# Designing a nanobody against ribosomal protein bL21

The target was bacterial large ribosomal subunit protein bL21: MYAVIESGGKQHRVVEGETLKLEKIDVPTGGSIEFDRVLLIGGDSVKIGTPLVAGGKVTAEVVAHGRHGKIKIVKFNRRKHYRRETGHRQWYTEVKITGITA

The starting nanobody, numbered sequentially along its chain, was: QVQLQESGGGSVQAGGSLRLSCVASGSTFSIYTMDWYRQAPGKQRELVAGIRSDGTRYYGDFVKGRFTISRDNAKNTVYLQMDSLKPEDTAVYYCAATKYYSRDYGRDYWGHGTQVTVSS

All structures and binding effects described here were predicted by computation, and none was measured in a laboratory.

## Y101K and Y105R

Neither of these tyrosines in the nanobody's CDR3 loop touched the target steadily. Replacing them was predicted to boost binding, and the mutant became the current lead. The new residues made no steady contacts either, although their positive charge may have suited the acidic target surface.

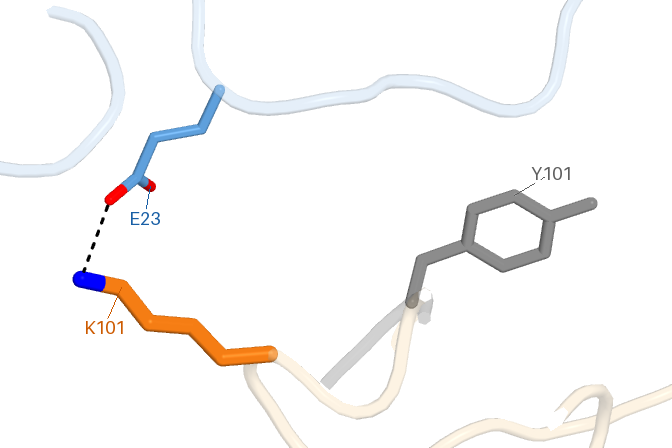
Y101K near target E23, with the old binder laid onto the new pose; close-ups show old side chains in gray, new ones in orange and target residues in blue. In every panel, a dashed line is a polar contact in that particular model; a bond that most other predictions lack is treated as absent in the text.

## T56R and R57Y

In CDR2, T56 packed against target F35. R57 formed a backbone-to-backbone hydrogen bond with target E34 and salt bridges with E34 and D36, while lying near the target's like-charged K57. The mutations were predicted to diminish binding greatly. No reliable pose emerged, but crowding at 56 and lost charge at 57 were plausible causes.

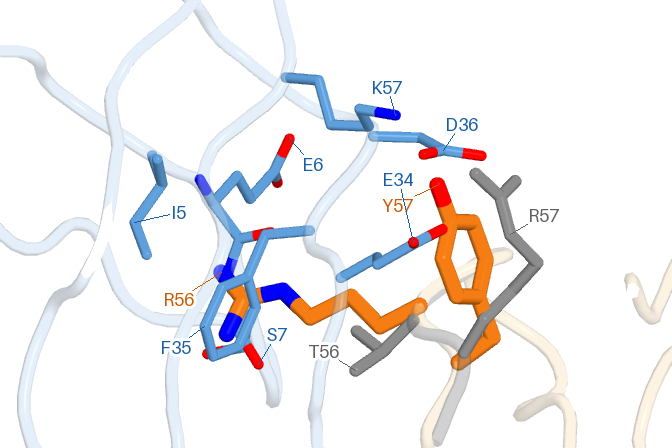
T56R and R57Y laid onto the earlier pose, near target E34, F35 and D36.

## R57I and R105Y

Isoleucine replaced the salt-bridging R57, and R105, which had no steady partner, reverted to tyrosine. This was predicted to diminish binding sharply. I57 kept only the backbone bond to target E34, and Y105 grazed target K24. Losing two positive charges probably hurt against this acidic surface.

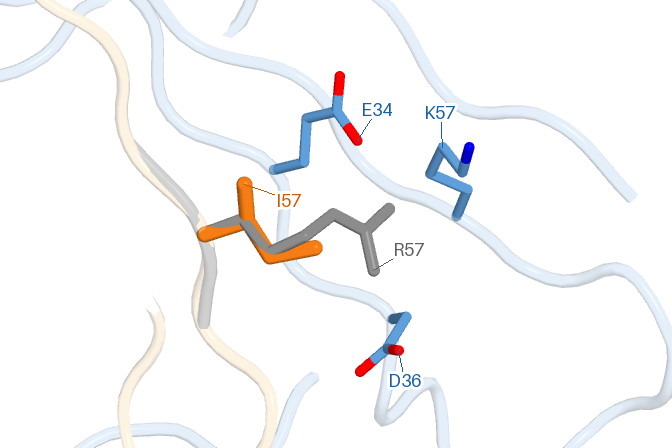
R57I with target E34, D36 and K57.

## T56S and K101E

T56 rested on target F35, whereas K101 had no steady contact. Together, the substitutions were predicted to diminish binding greatly, and the mutant could not be placed confidently. Serine's missing methyl group or glutamate's negative charge could have been responsible.

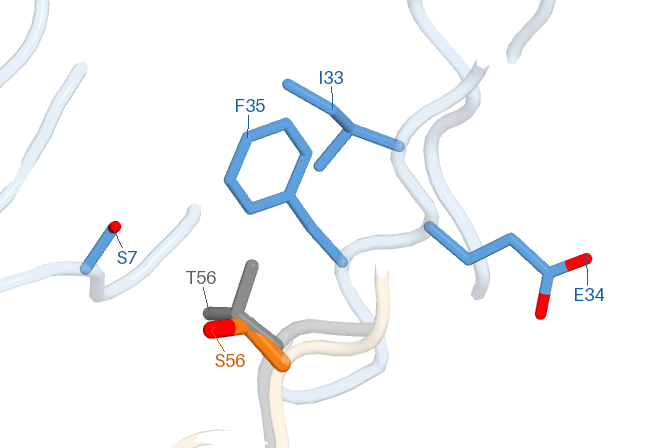
T56S with target S7, I33, E34 and F35.

## D54Y and G55R

In CDR2, D54 hydrogen-bonded to the backbone of target G8, and G55 brushed target E34 and D36. The mutant was predicted to diminish binding. Y54 lost the hydrogen bond and only grazed target D36 and R37. R55 formed a salt bridge with D36 while R57 lost its own, so the new arginine apparently just took over an existing partner.

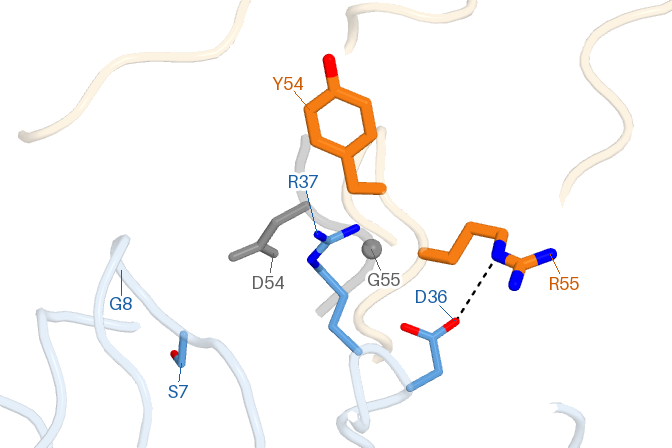
D54Y and G55R with target S7, G8, D36 and R37.

## T56V and Y58N

T56 lay against target F35, and Y58 covered the target's hydrophobic I25, V27 and I33. Changing both was predicted to diminish binding markedly. V56 still packed on F35, while N58 reached only I25 and V27. A small polar amide likely covered this patch poorly, though the loss of threonine's hydroxyl may also have mattered.

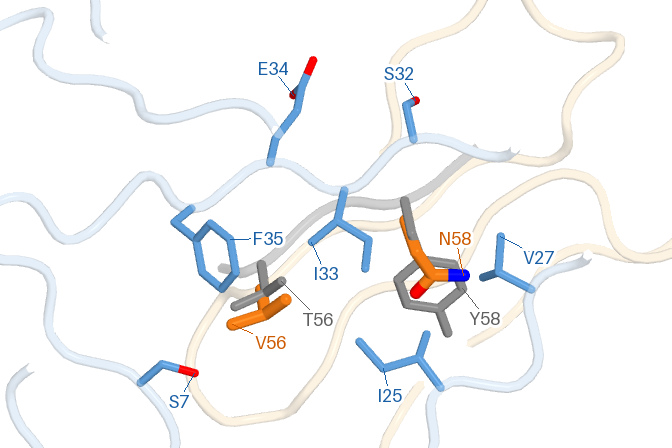
T56V and Y58N with target I25, V27, I33 and F35.

## R57I and K99L

This mutant paired replacement of R57, the partner of target E34 and D36, with a change at K99, a CDR3 residue without steady contacts. It was predicted to diminish binding. I57 again kept its backbone bond without salt bridges, L99 found no partner, and binder Y59 stopped packing on E34. Reduced positive charge was again a likely cause.

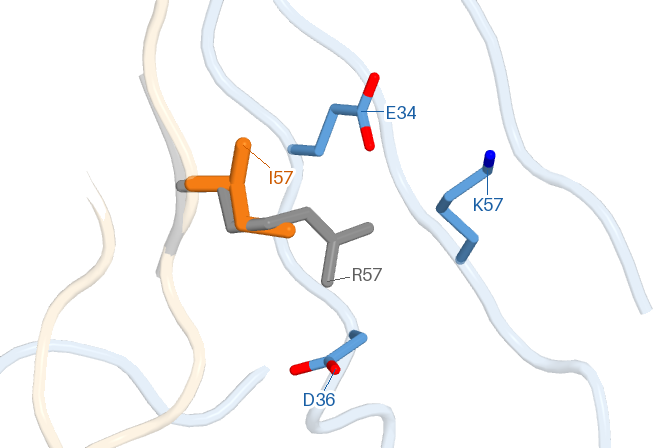
R57I beside target E34, D36 and K57.

## G55V and R57H

G55 lightly touched the same two target acids, E34 and D36, that R57 bridged. Valine and histidine here were predicted to diminish binding. V55 packed on target R37, and H57 kept the backbone bond, packed on E34 and hydrogen-bonded to both acids. Largely uncharged histidine seemed an incomplete substitute for a cation.

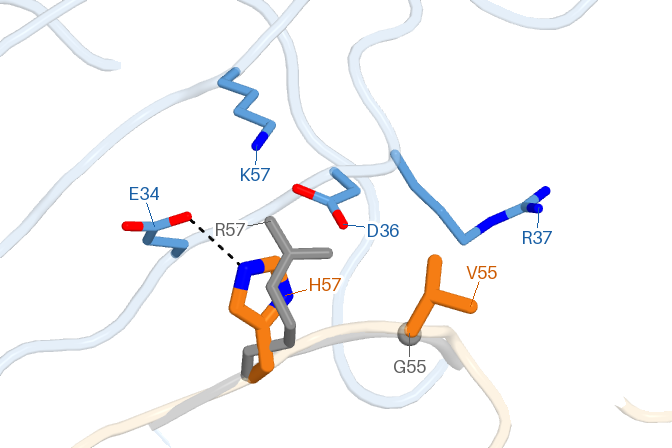
G55V and R57H with target E34, D36, R37 and K57.

## G55P and Y58F

Proline replaced G55, which skimmed target E34 and D36, and phenylalanine replaced Y58 on target I25, V27 and I33. Predicted binding was essentially unchanged, and the current lead was retained. P55 packed on target R37, while F58 held I25 and V27 but lost I33. Since N58 had the same partners, the ring may have mattered more than reaching I33, unless proline masked a loss.

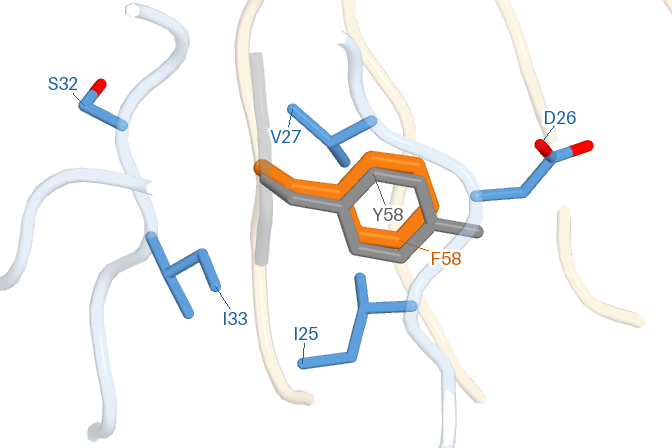
Y58F with target I25, V27 and I33.

## D54F and Y59T

D54 bonded to the backbone of target G8. Y59, also in CDR2, shared a backbone hydrogen bond with target S32 and packed on E34. The pair was predicted to diminish binding greatly. F54 merely grazed target D36 and R37, and T59 kept only the backbone bond. Two side-chain interactions had gone, and either loss could have contributed.

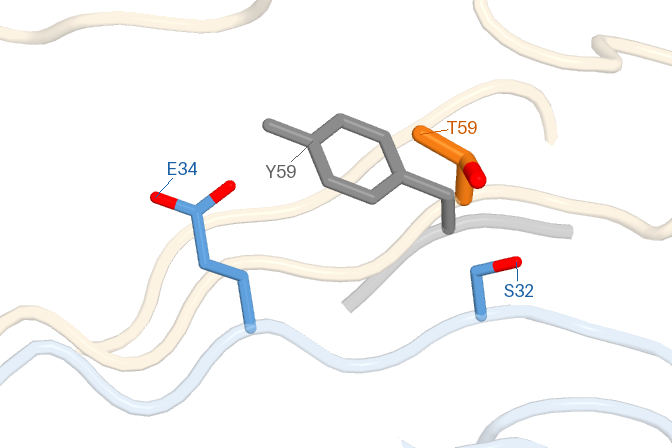
Y59T with target S32 and E34.

## Y58N and Y59G

These adjacent tyrosines covered the target's hydrophobic patch and its S32 and E34, respectively. Removing both was predicted to diminish binding severely, leaving no dependable pose. Besides the lost packing, glycine may have loosened the backbone that paired with the target strand.

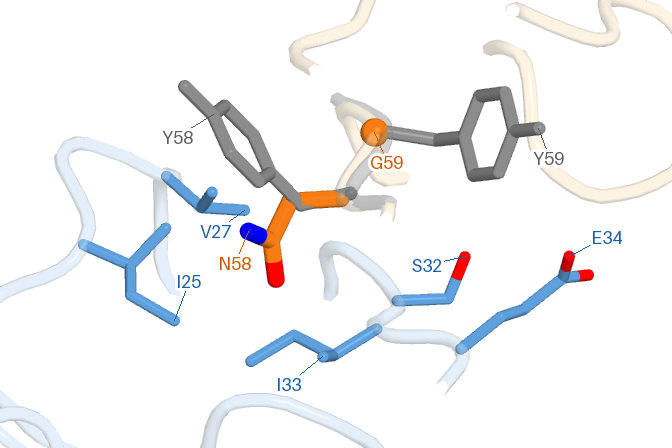
Y58N and Y59G laid onto the earlier pose, near target I25, V27, S32, I33 and E34.

## R57E and R103N

R57 bridged target E34 and D36, while R103 in CDR3 had no steady contact. These mutations were predicted to diminish binding greatly, and the mutant's position was uncertain. Glutamate facing two acids would probably be repelled, and R103N removed further positive charge.

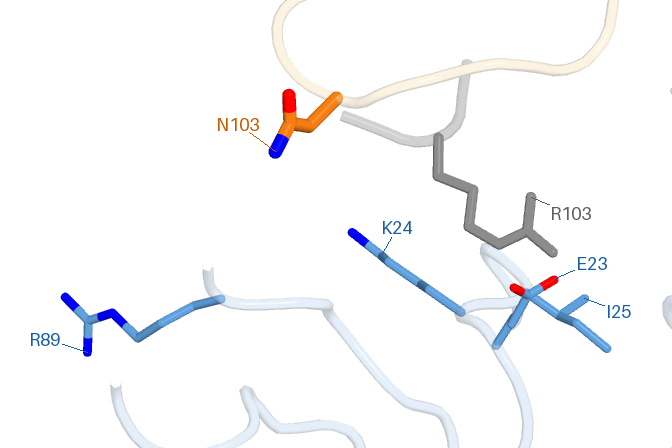
R103N laid onto the earlier pose, near target E23, K24, I25 and R89.

## G55S and R57K

Serine replaced G55, in light contact with target E34 and D36, and lysine replaced their salt-bridge partner R57. The combination was predicted to boost binding and became the current lead. S55 hydrogen-bonded to D36. Binder K57 kept the backbone bond and the D36 salt bridge, giving up the bridge to E34 but also the close approach to target K57. The added hydrogen bond, reduced repulsion or both may have helped.

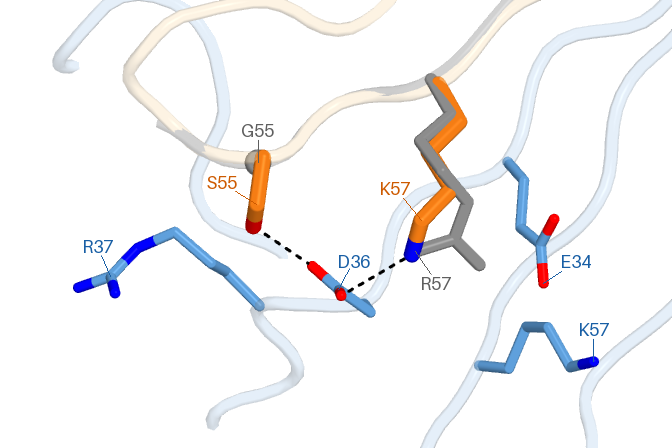
G55S and R57K with target E34, D36, R37 and K57.

## S55Y and K101Y

S55 hydrogen-bonded to target D36, and K101 had no steady partner. Tyrosines at both sites were predicted to diminish binding. Y55 only brushed target E34 and D36, and Y101 grazed target E23 and K24. These glancing contacts apparently did not repay a lost hydrogen bond and positive charge.

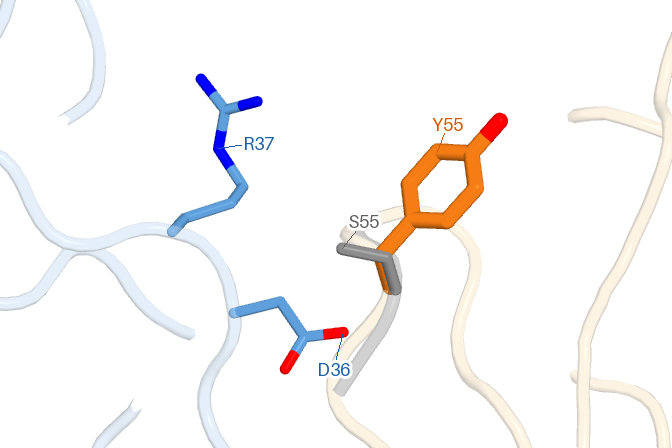
S55Y with target D36 and R37.

## D54W and S55L

D54 and S55 hydrogen-bonded to target G8 and D36, respectively. The larger, hydrophobic replacements were predicted to diminish binding. W54 packed on target S7 and G8, while L55 made only faint contact with E34 and D36. Packing seemed a poor exchange for two hydrogen bonds at this polar site.

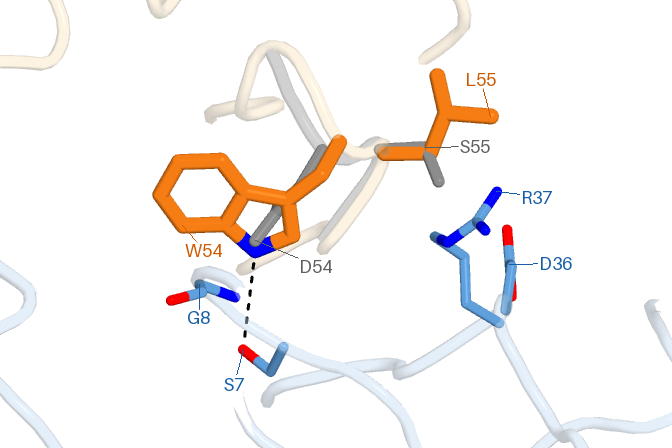
D54W and S55L with target S7, G8, D36 and R37.

## R52L and D104N

In the current lead, CDR2 residue R52 only skimmed target S7 and I25, and D104 in CDR3 had no steady contact. This mutant was predicted to boost binding and took over as the current lead. L52 packed on I25, N104 remained without a partner, and binder R107 gained packing on target D26. Leucine plausibly suited the hydrophobic I25, and removing an acid may have favored CDR3's approach.

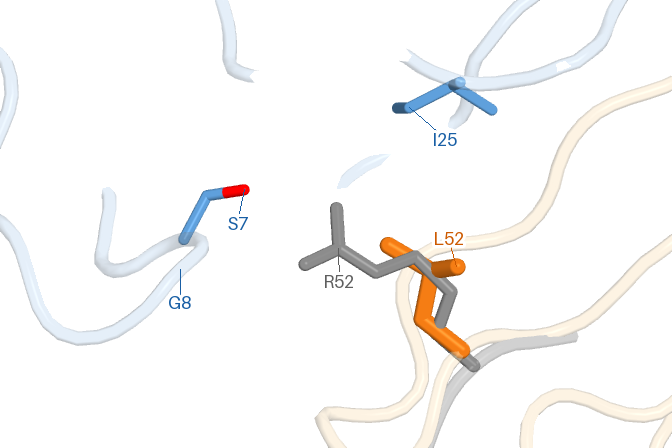
R52L with target S7, G8 and I25.

## L52I and Y59Q

L52 packed on target I25, and Y59 held its backbone bond to target S32. The mutations were predicted to diminish binding substantially. Q59 kept that bond and added another to S32, but I52 had no steady contact, and R107 lost its packing on target D26. Isoleucine's different branching may have fitted poorly, although losing the ring at 59 could also have counted.

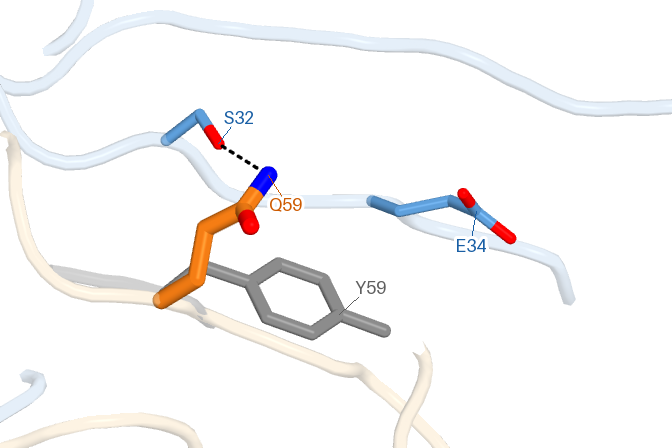
Y59Q with target S32 and E34.

## What bL21 wants from a binder

The best design carried R52L, G55S, R57K, Y101K, D104N and Y105R. It had a confidently modelled interface and was predicted to boost binding greatly over the starting nanobody.

Its sequence was: QVQLQESGGGSVQAGGSLRLSCVASGSTFSIYTMDWYRQAPGKQRELVAGILSDSTKYYGDFVKGRFTISRDNAKNTVYLQMDSLKPEDTAVYYCAATKYKSRNRGRDYWGHGTQVTVSS

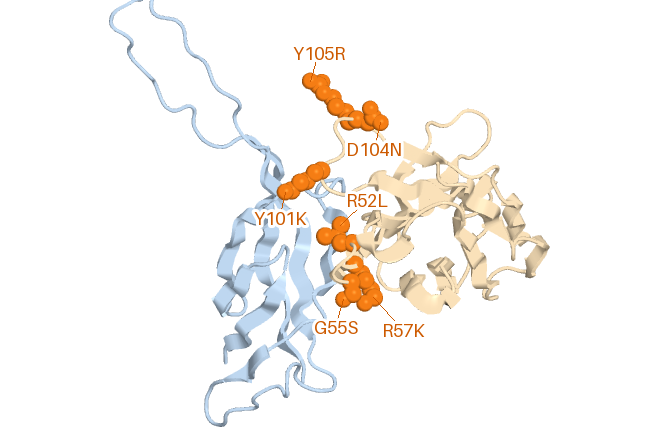
The final complex, with the target in pale blue, the binder in pale orange and side chains differing from the start as orange spheres.

Because mutations came in pairs, individual preferences remained inferences. The predictions favored a CDR2 whose backbone paired with target E34 and S32 through positions 57 and 59. They favored leucine at 52 against target I25, threonine at 56 against F35, an aromatic ring at 58 over I25 and V27, and tyrosine at 59. The preferred polar residues were aspartate at 54 for the target's G8 backbone, and serine at 55 and lysine at 57 for its D36.

Around this core, framework L47 and D61 packed on target V27 and G30. In CDR3, Y100 hydrogen-bonded to target E23 and R107 formed a salt bridge with D26, and the predictions generally favored a more positive loop.

They disfavored mutants with bulky hydrophobic residues at 54 or 55, replacements for T56, a neutral or acidic residue at 57, nonaromatic residues at 58 or 59, or less positive charge in CDR3.